Interviewer: The target is the YpoC-like domain-containing protein from Litchfieldia salsa: MLEQETKFKIPSDFFHPLFFSCDANHLLKIEPDIKETLKSSPFIFDIAFISSHTDVLKPWEEQSTFFPLLMELWNDEKKELNALFKIRDRKKVKARMIKALGYYVQFLNWSNGQAVRELKNWQTSISNLNNKPINAVERLEFIIVKPDQYHSFIQLSQLFEESVKQYYKKLALRKK

The starting nanobody, numbered sequentially along its chain, is: EVQLVESGGGLVQAGGSLRLSCVASGIDLSKSWLAWYRQPPGNERDWVATIGSKLTIYADSVKGRFTVSRDNAKNTLYLQMNSLEPEDTATYYCWDPRADIWGQGTLVTVSS

Co-folded model of the target and the binder:
């Protein structure tokens, strides 16, 4: 049967011009299917954790379940984005880039064993991560400022690839 | 219960090729994410490649030389290794991250 869970309000620390407007009503809901939840409700597991819900899955503790799903979602977005750039549909590109960027921010934090704790001061939060691509903050800032540019898509693709490779390399060392 | 058994290792000269096998039981390989890792003598275990249902990811050191494939009818994962170099000498493992199950490994020795 469907999992019943309380809808979540967006905490003020998660407000960000690309992800969650401070003046709009946002309600997040955990769907029965984990992949659909990740797709439809960005940052929901992080928000649930920050909001003191202790009975919700913690992706940073279930990486082997969640990371394949995130990589599949990213691969789907990459295919869509390649097609949209060919026809130069900048509005649809921007929407898909915001979604893909959300997947990456979640992957990056979760691969460091932690929730995304905020998006408001994301520069400091990401700067403090131990495992991240070189110059990650500057590279992400470029994407956030110009999410509809082809350079931003290429940069996001590189960041994702670098972080996935770092994850699997580090995983070998931790699993001894 | 998941079990993984590697085979196909041996001695090969530099520039040669070798195909490793990983026979899986207790999982449906066509819907699983599996990885190849290797451990050079006296060194830490190193990631080689990861394969899912629709996506394969390679470490930079093997990209273009190694190919991962699977035979779903035999529930077997393969690692085709071409243009082998002495630095590829290692014990090779397949691994199921979700079950946290490693095989016993198969030794590949590349002579110069």
């Amino acid at each position: 049967m469907l999992e019943q869970e309380t809808k979540f309000k967006i905490p003020s620390d998660f407000f960000h011009p690309l992800f969650f407007s401070c003046d709009a009503n946002h309600l997040l809901k955990i769907e029965p299917d984990i992949k659909e939840t990740l797709k439809s409700s960005p940052f929901i597991f992080d928000i649930a954790f920050i909001s003191s819900h202790t009975d919700v899955l913690k992706p940073w503790e279930e990486q082997s379940t969640f990371f394949p799903l995130l990589m599949e979602l990213w691969n789907d977005e990459k295919k869509e984005l390649n097609a949209l750039f060919k026809i130069r549909d900048r509005k649809k590109v921007k929407a898909r880039m915001i979604k893909a960027l959300g997947y990456y921010v979640q992957f990056l934090n979760w691969s460091n064993g932690q929730a995304v704790r905020e998006l408001k001061n994301w520069q400091t939060s990401i700067s403090n991560l131990n495992n991240k691509p070189i110059n990650a903050v500057e590279r992400l800032e470029f994407i956030i400022v110009k999410p509809d540019q082809y350079h931003s898509f290429i940069q996001l693709s590189q960041l994702f690839e670098e972080s996935v490779k770092q994850y699997y390399k580090k995983l070998a060392l931790r699993k001894k | 219960e998941v079990q993984l058994v590697e085979s196909g290792g041996g001695l090969v000269q530099a520039g040669g090729s070798l195909r490793l096998s990983c026979v899986a039981s207790g999982i449906d390989l066509s819907k699983s994410w599996l990885a190849w890792y290797r451990q050079p003598p006296g060194n830490e275990r190193d990631w080689v490649a990861t394969i899912g249902s629709k996506l394969t990811i390679y470490a930079d050191s093997v990209k273009g030389r190694f190919t991962v494939s699977r035979d779903n009818a035999k529930n077997t994962l393969y690692l085709q290794m071409n243009s082998l170099e002495p630095e590829d000498t290692a014990t090779y493992y397949c691994w199921d991250p979700r079950a946290d199950i490693w095989g016993q490994g198969t030794l590949v020795t590349v002579s110069s």

Designer: All the structures and outcomes here come from computed models of the interface, not from measurements.

Interviewer: Does changing the binder with T50M and I57Y cost us any binding?

Designer: Yes, the predicted loss is large. In the parent sequence, these CDR2 residues rest against the target, T50 on Y168 and I57 on V164. The variant has no reliable bound pose. The larger side chains may crowd that surface, but this pair cannot show which change is responsible.

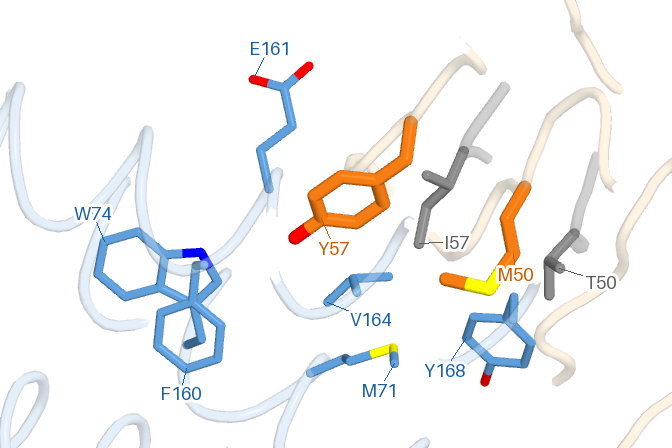
T50M and I57Y near target M71, V164 and Y168, with old side chains gray, new ones orange and target residues blue. Here and below, any dashes link polar atoms that lie close in one sampled model; the text goes by what most predictions agree on, which may be fewer bonds.

Interviewer: True or false: R98K makes the nanobody a weaker binder.

Designer: False; predicted binding barely shifts. This CDR3 arginine lies against target S64, while lysine keeps the positive charge and only grazes S64 and T65. The arginine's contact seems to matter little, and the parent sequence stays.

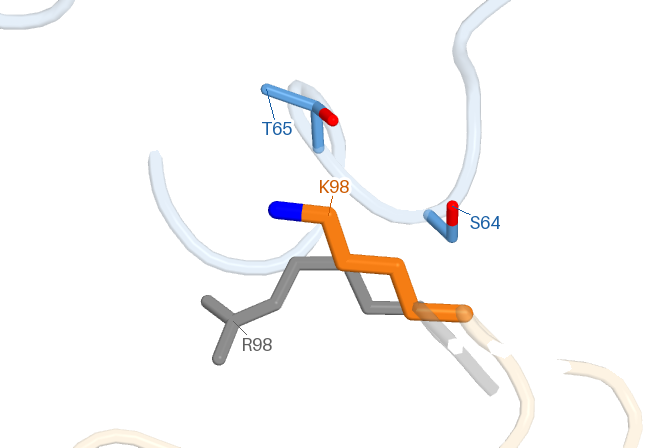
R98K beside target S64 and T65.

Interviewer: Does the variant with I57Y, P97V and R98K hold on more tightly?

Designer: Seemingly yes, in the prediction, and it becomes the parent sequence. Tyrosine 57 keeps isoleucine's contact with target V164 and also reaches M71 and E161. In CDR3, proline 97 only brushes target S64, and valine brushes Y168 and L171 as well, while K98 again touches lightly. The broader aromatic contact is a plausible cause, though no variant isolates it.

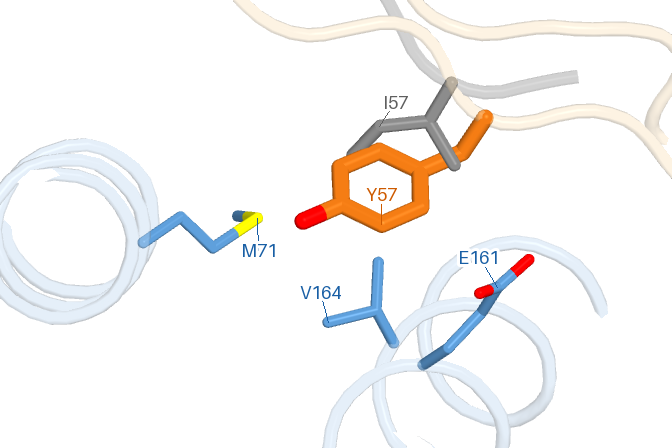
I57Y with target M71, E161 and V164.

Interviewer: Does binding get worse or better with W33F, S53Y and D100N?

Designer: Far worse, by the prediction. W33 in CDR1 sits against target P68 and M71 and hydrogen-bonds to E72. Binder S53 in CDR2 skims that same glutamate, and D100 in CDR3 has no steady partner in this parent. The variant finds no convincing placement. Phenylalanine lacks tryptophan's hydrogen-bond donor, which could matter, but any of the changes may contribute.

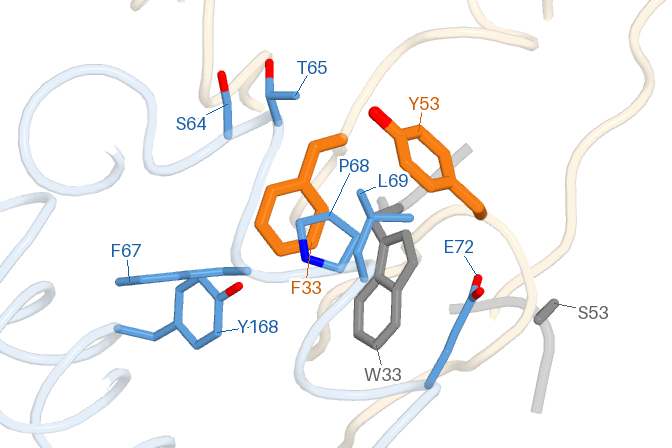
W33F and S53Y near target P68, E72 and Y168.

Interviewer: Would S53R alone hurt the binder's grip?

Designer: Yes, it is predicted to weaken binding, so serine stays. Arginine could in principle pair with target E72, but here it makes only glancing contact, just as serine does. The contacts don't explain the loss.

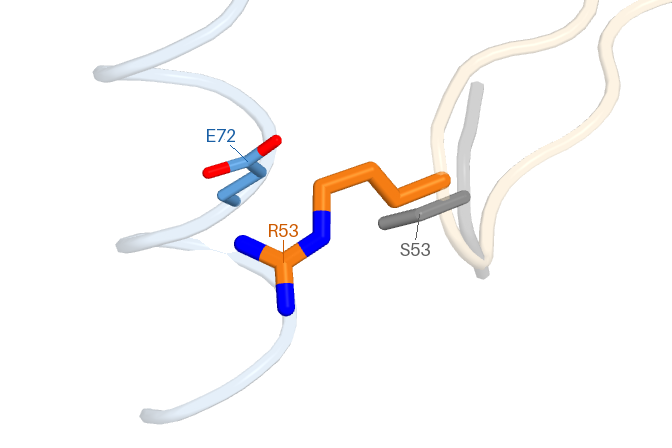
S53R beside target E72.

Interviewer: What would you expect from K54R?

Designer: Expect stronger binding, probably, and it joins the parent sequence. This CDR2 lysine sits near target K79, another positive charge. Arginine is near both K79 and K35 of the target, but it also forms a salt bridge with D76. That attraction appears to outweigh the repulsion.

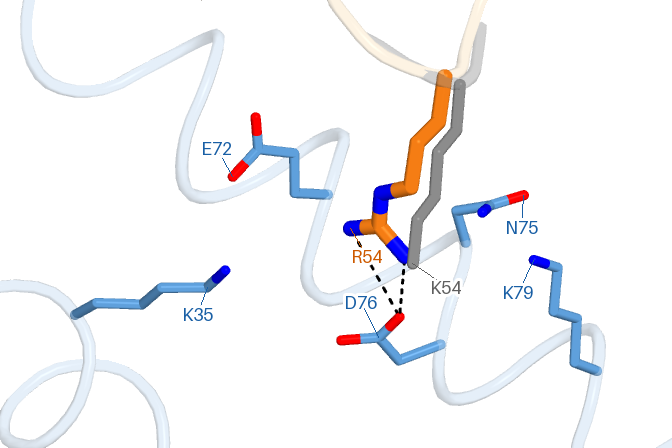
K54R among target K35, D76 and K79.

Interviewer: Does D100T cost us anything?

Designer: Yes, a great deal of predicted binding. In the current parent sequence, D100 forms a salt bridge with target R174. Neutral threonine has no lasting contact, and although framework E44 gains contact with target L173, that apparently cannot replace the charge pair.

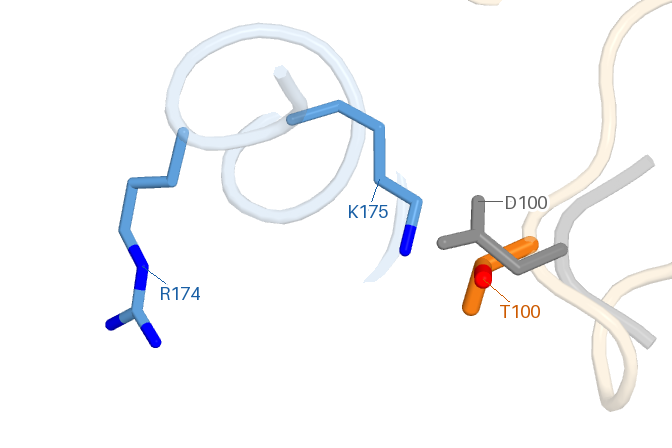
D100T near target R174 and K175.

Interviewer: True or false: Y57P makes it a weaker binder.

Designer: True, it is modelled as far weaker. The parent's tyrosine covers target M71 and V164, whereas the variant has no dependable pose. Proline cannot reach as far and restricts the backbone, so it may both remove packing and distort CDR2.

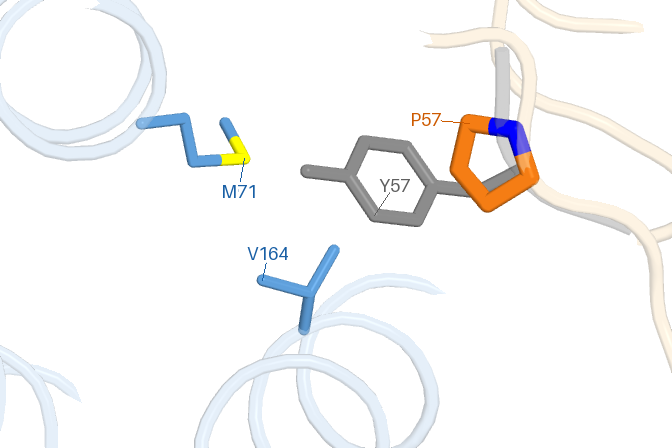
Y57P laid onto the parent's pose, with target M71 and V164.

Interviewer: Does the variant with W33F and K98T hold on more tightly?

Designer: Seemingly not; its predicted grip loosens sharply. Phenylalanine still meets target P68 and M71, as tryptophan does. However, threonine 98 only skims target S64, where lysine rests in this parent, and binder Y57 loses contact with target M71. The smaller side chains may leave a looser fit, though their effects can't be separated.

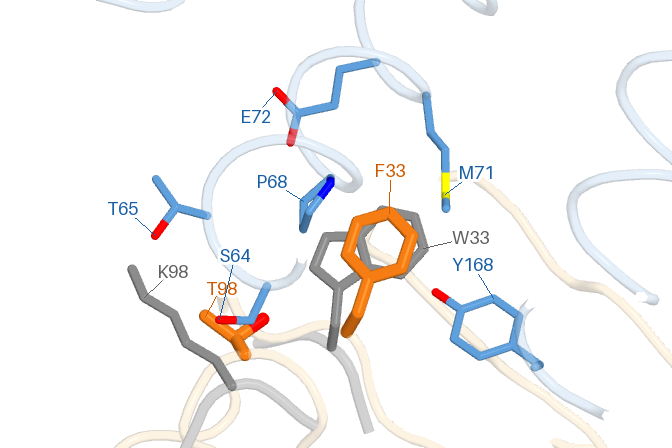
W33F and K98T with target S64, P68 and M71.

Interviewer: Can you tell me whether binding gets worse or better with W95D?

Designer: Better, according to the model, and the change is carried forward. This CDR3 tryptophan lies against target L171 and R174, while aspartate makes a salt bridge with R174. The binder's framework contacts shift too: E44 meets target L173, R45 hydrogen-bonds to the backbone of target A172, and Y37 loses its bond to the backbone of target Y168. Matching the arginine's charge seems more useful here than covering it with a large ring.

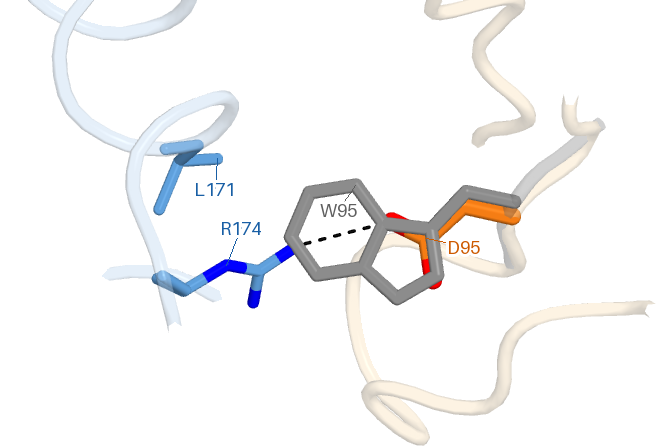
W95D beside target L171 and R174.

Interviewer: Would S53R together with L55E hurt the grip?

Designer: No, the pair improves predicted binding and enters the parent sequence. Where serine hardly reaches target E72, arginine now forms a salt bridge. Leucine 55 contacts target M71, E72 and N75; glutamate keeps the N75 contact but brings a like charge near E72. Binder R54 also no longer sits close to target K35. Since S53R alone does worse in an earlier parent, its value seems to depend on its surroundings, perhaps L55E or the changes kept in between.

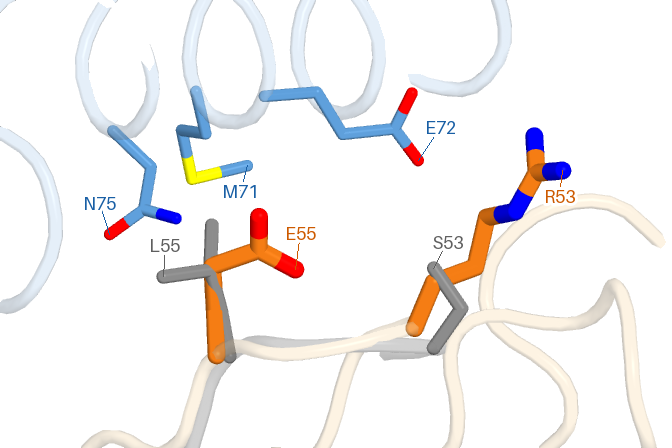
S53R and L55E with target M71, E72 and N75.

Interviewer: What would you expect if D100L were applied?

Designer: Expect much weaker binding. Leucine cannot make aspartate's salt bridge with target R174, and no trustworthy pose emerges. Together with D100T, this suggests that the negative charge matters, since neither a polar nor a hydrophobic neutral residue substitutes for it.

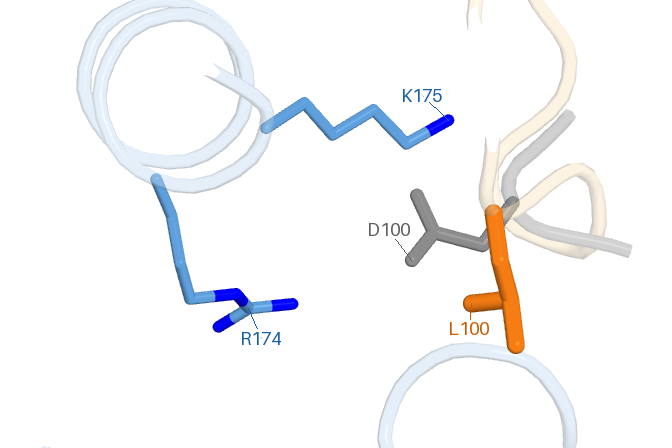
D100L near target R174 and K175.

Interviewer: Does T50E cost us any binding?

Designer: Yes, computed binding falls steeply. Threonine fits against target Y168, and with glutamate the binder can't be placed with confidence. A longer, charged side chain is probably hard to accommodate against that aromatic ring.

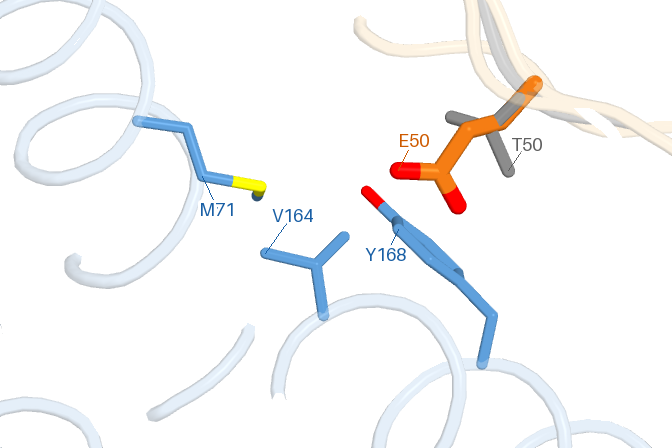
T50E laid onto the parent's pose, with target M71, V164 and Y168.

Interviewer: True or false: R54D makes it a weaker binder.

Designer: False, it is predicted to bind more strongly, and the change is kept. Arginine pairs with target D76 but sits near the positive K79. Aspartate turns K79 into a salt-bridge partner. Meanwhile binder R53 takes over target D76, lies along E72 and hydrogen-bonds to its backbone. The likely benefit is that target D76 and K79 now each face an opposite charge.

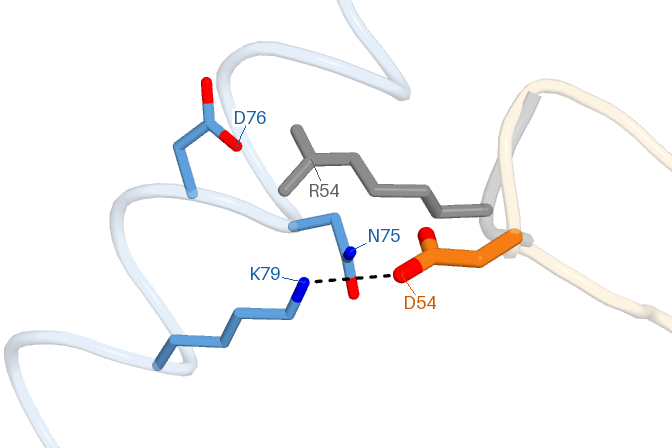
R54D with target N75, D76 and K79.

Interviewer: Does the T50P variant hold on more tightly?

Designer: Seemingly not; its modelled grip is far looser, so threonine stays. Proline still touches target Y168, but other contacts rearrange. Binder D95 and A99 gain polar contacts with target K176, binder W102 meets target A172, and binder R53 is no longer near target K35. Against that, binder W33 loses its hydrogen bond to target E72, and binder R45 its bond to the backbone of target R174. These mixed shifts don't readily explain so large a loss; proline may strain the backbone.

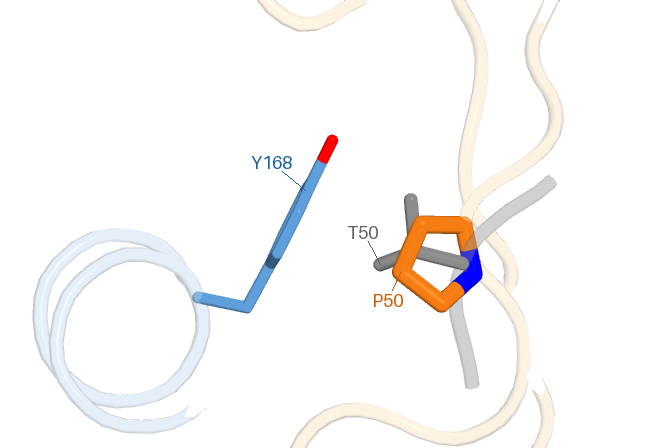
T50P beside target Y168.

Interviewer: Which design is best overall?

Designer: The one carrying S53R, K54D, L55E, I57Y, W95D, P97V and R98K. It is predicted to bind far better than the start, with a confidently modelled interface. Its sequence is: EVQLVESGGGLVQAGGSLRLSCVASGIDLSKSWLAWYRQPPGNERDWVATIGRDETYYADSVKGRFTVSRDNAKNTLYLQMNSLEPEDTATYYCDDVKADIWGQGTLVTVSS

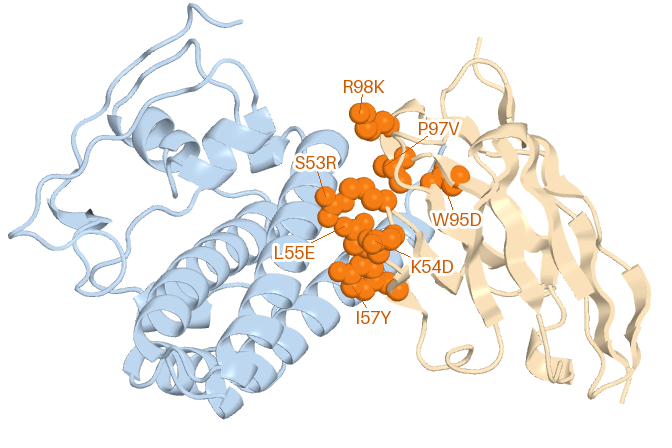
The whole final complex, with the target pale blue, the binder pale orange and side chains that differ from the start as orange spheres.

Interviewer: What does this target want from a binder?

Designer: The predictions favor aromatic side chains against its helices: binder W33 on target P68, M71 and E72, binder Y57 on E161 and V164, and framework W47 and Y37 along the stretch from K165 to A172. Among them, a compact threonine at binder position 50 suits target Y168.

Around that packing, they favor matched charges. In CDR2, R53 pairs with target D76 and D54 with target K79, while E55 hydrogen-bonds to target N75. Framework D60 and K63 pair with target K165 and E161. Near target R174, aspartate is favored at binder positions 95 and 100, although the D100 bridge is not seen in every model, including the final one.

They disfavor proline at binder position 50 or 57, glutamate at 50, and neutral replacements at 100. T50M and W33F also look risky, though both appear only alongside other changes. Neighboring charges are best judged together, because the same arginine at 53 features in both a predicted loss and a predicted gain.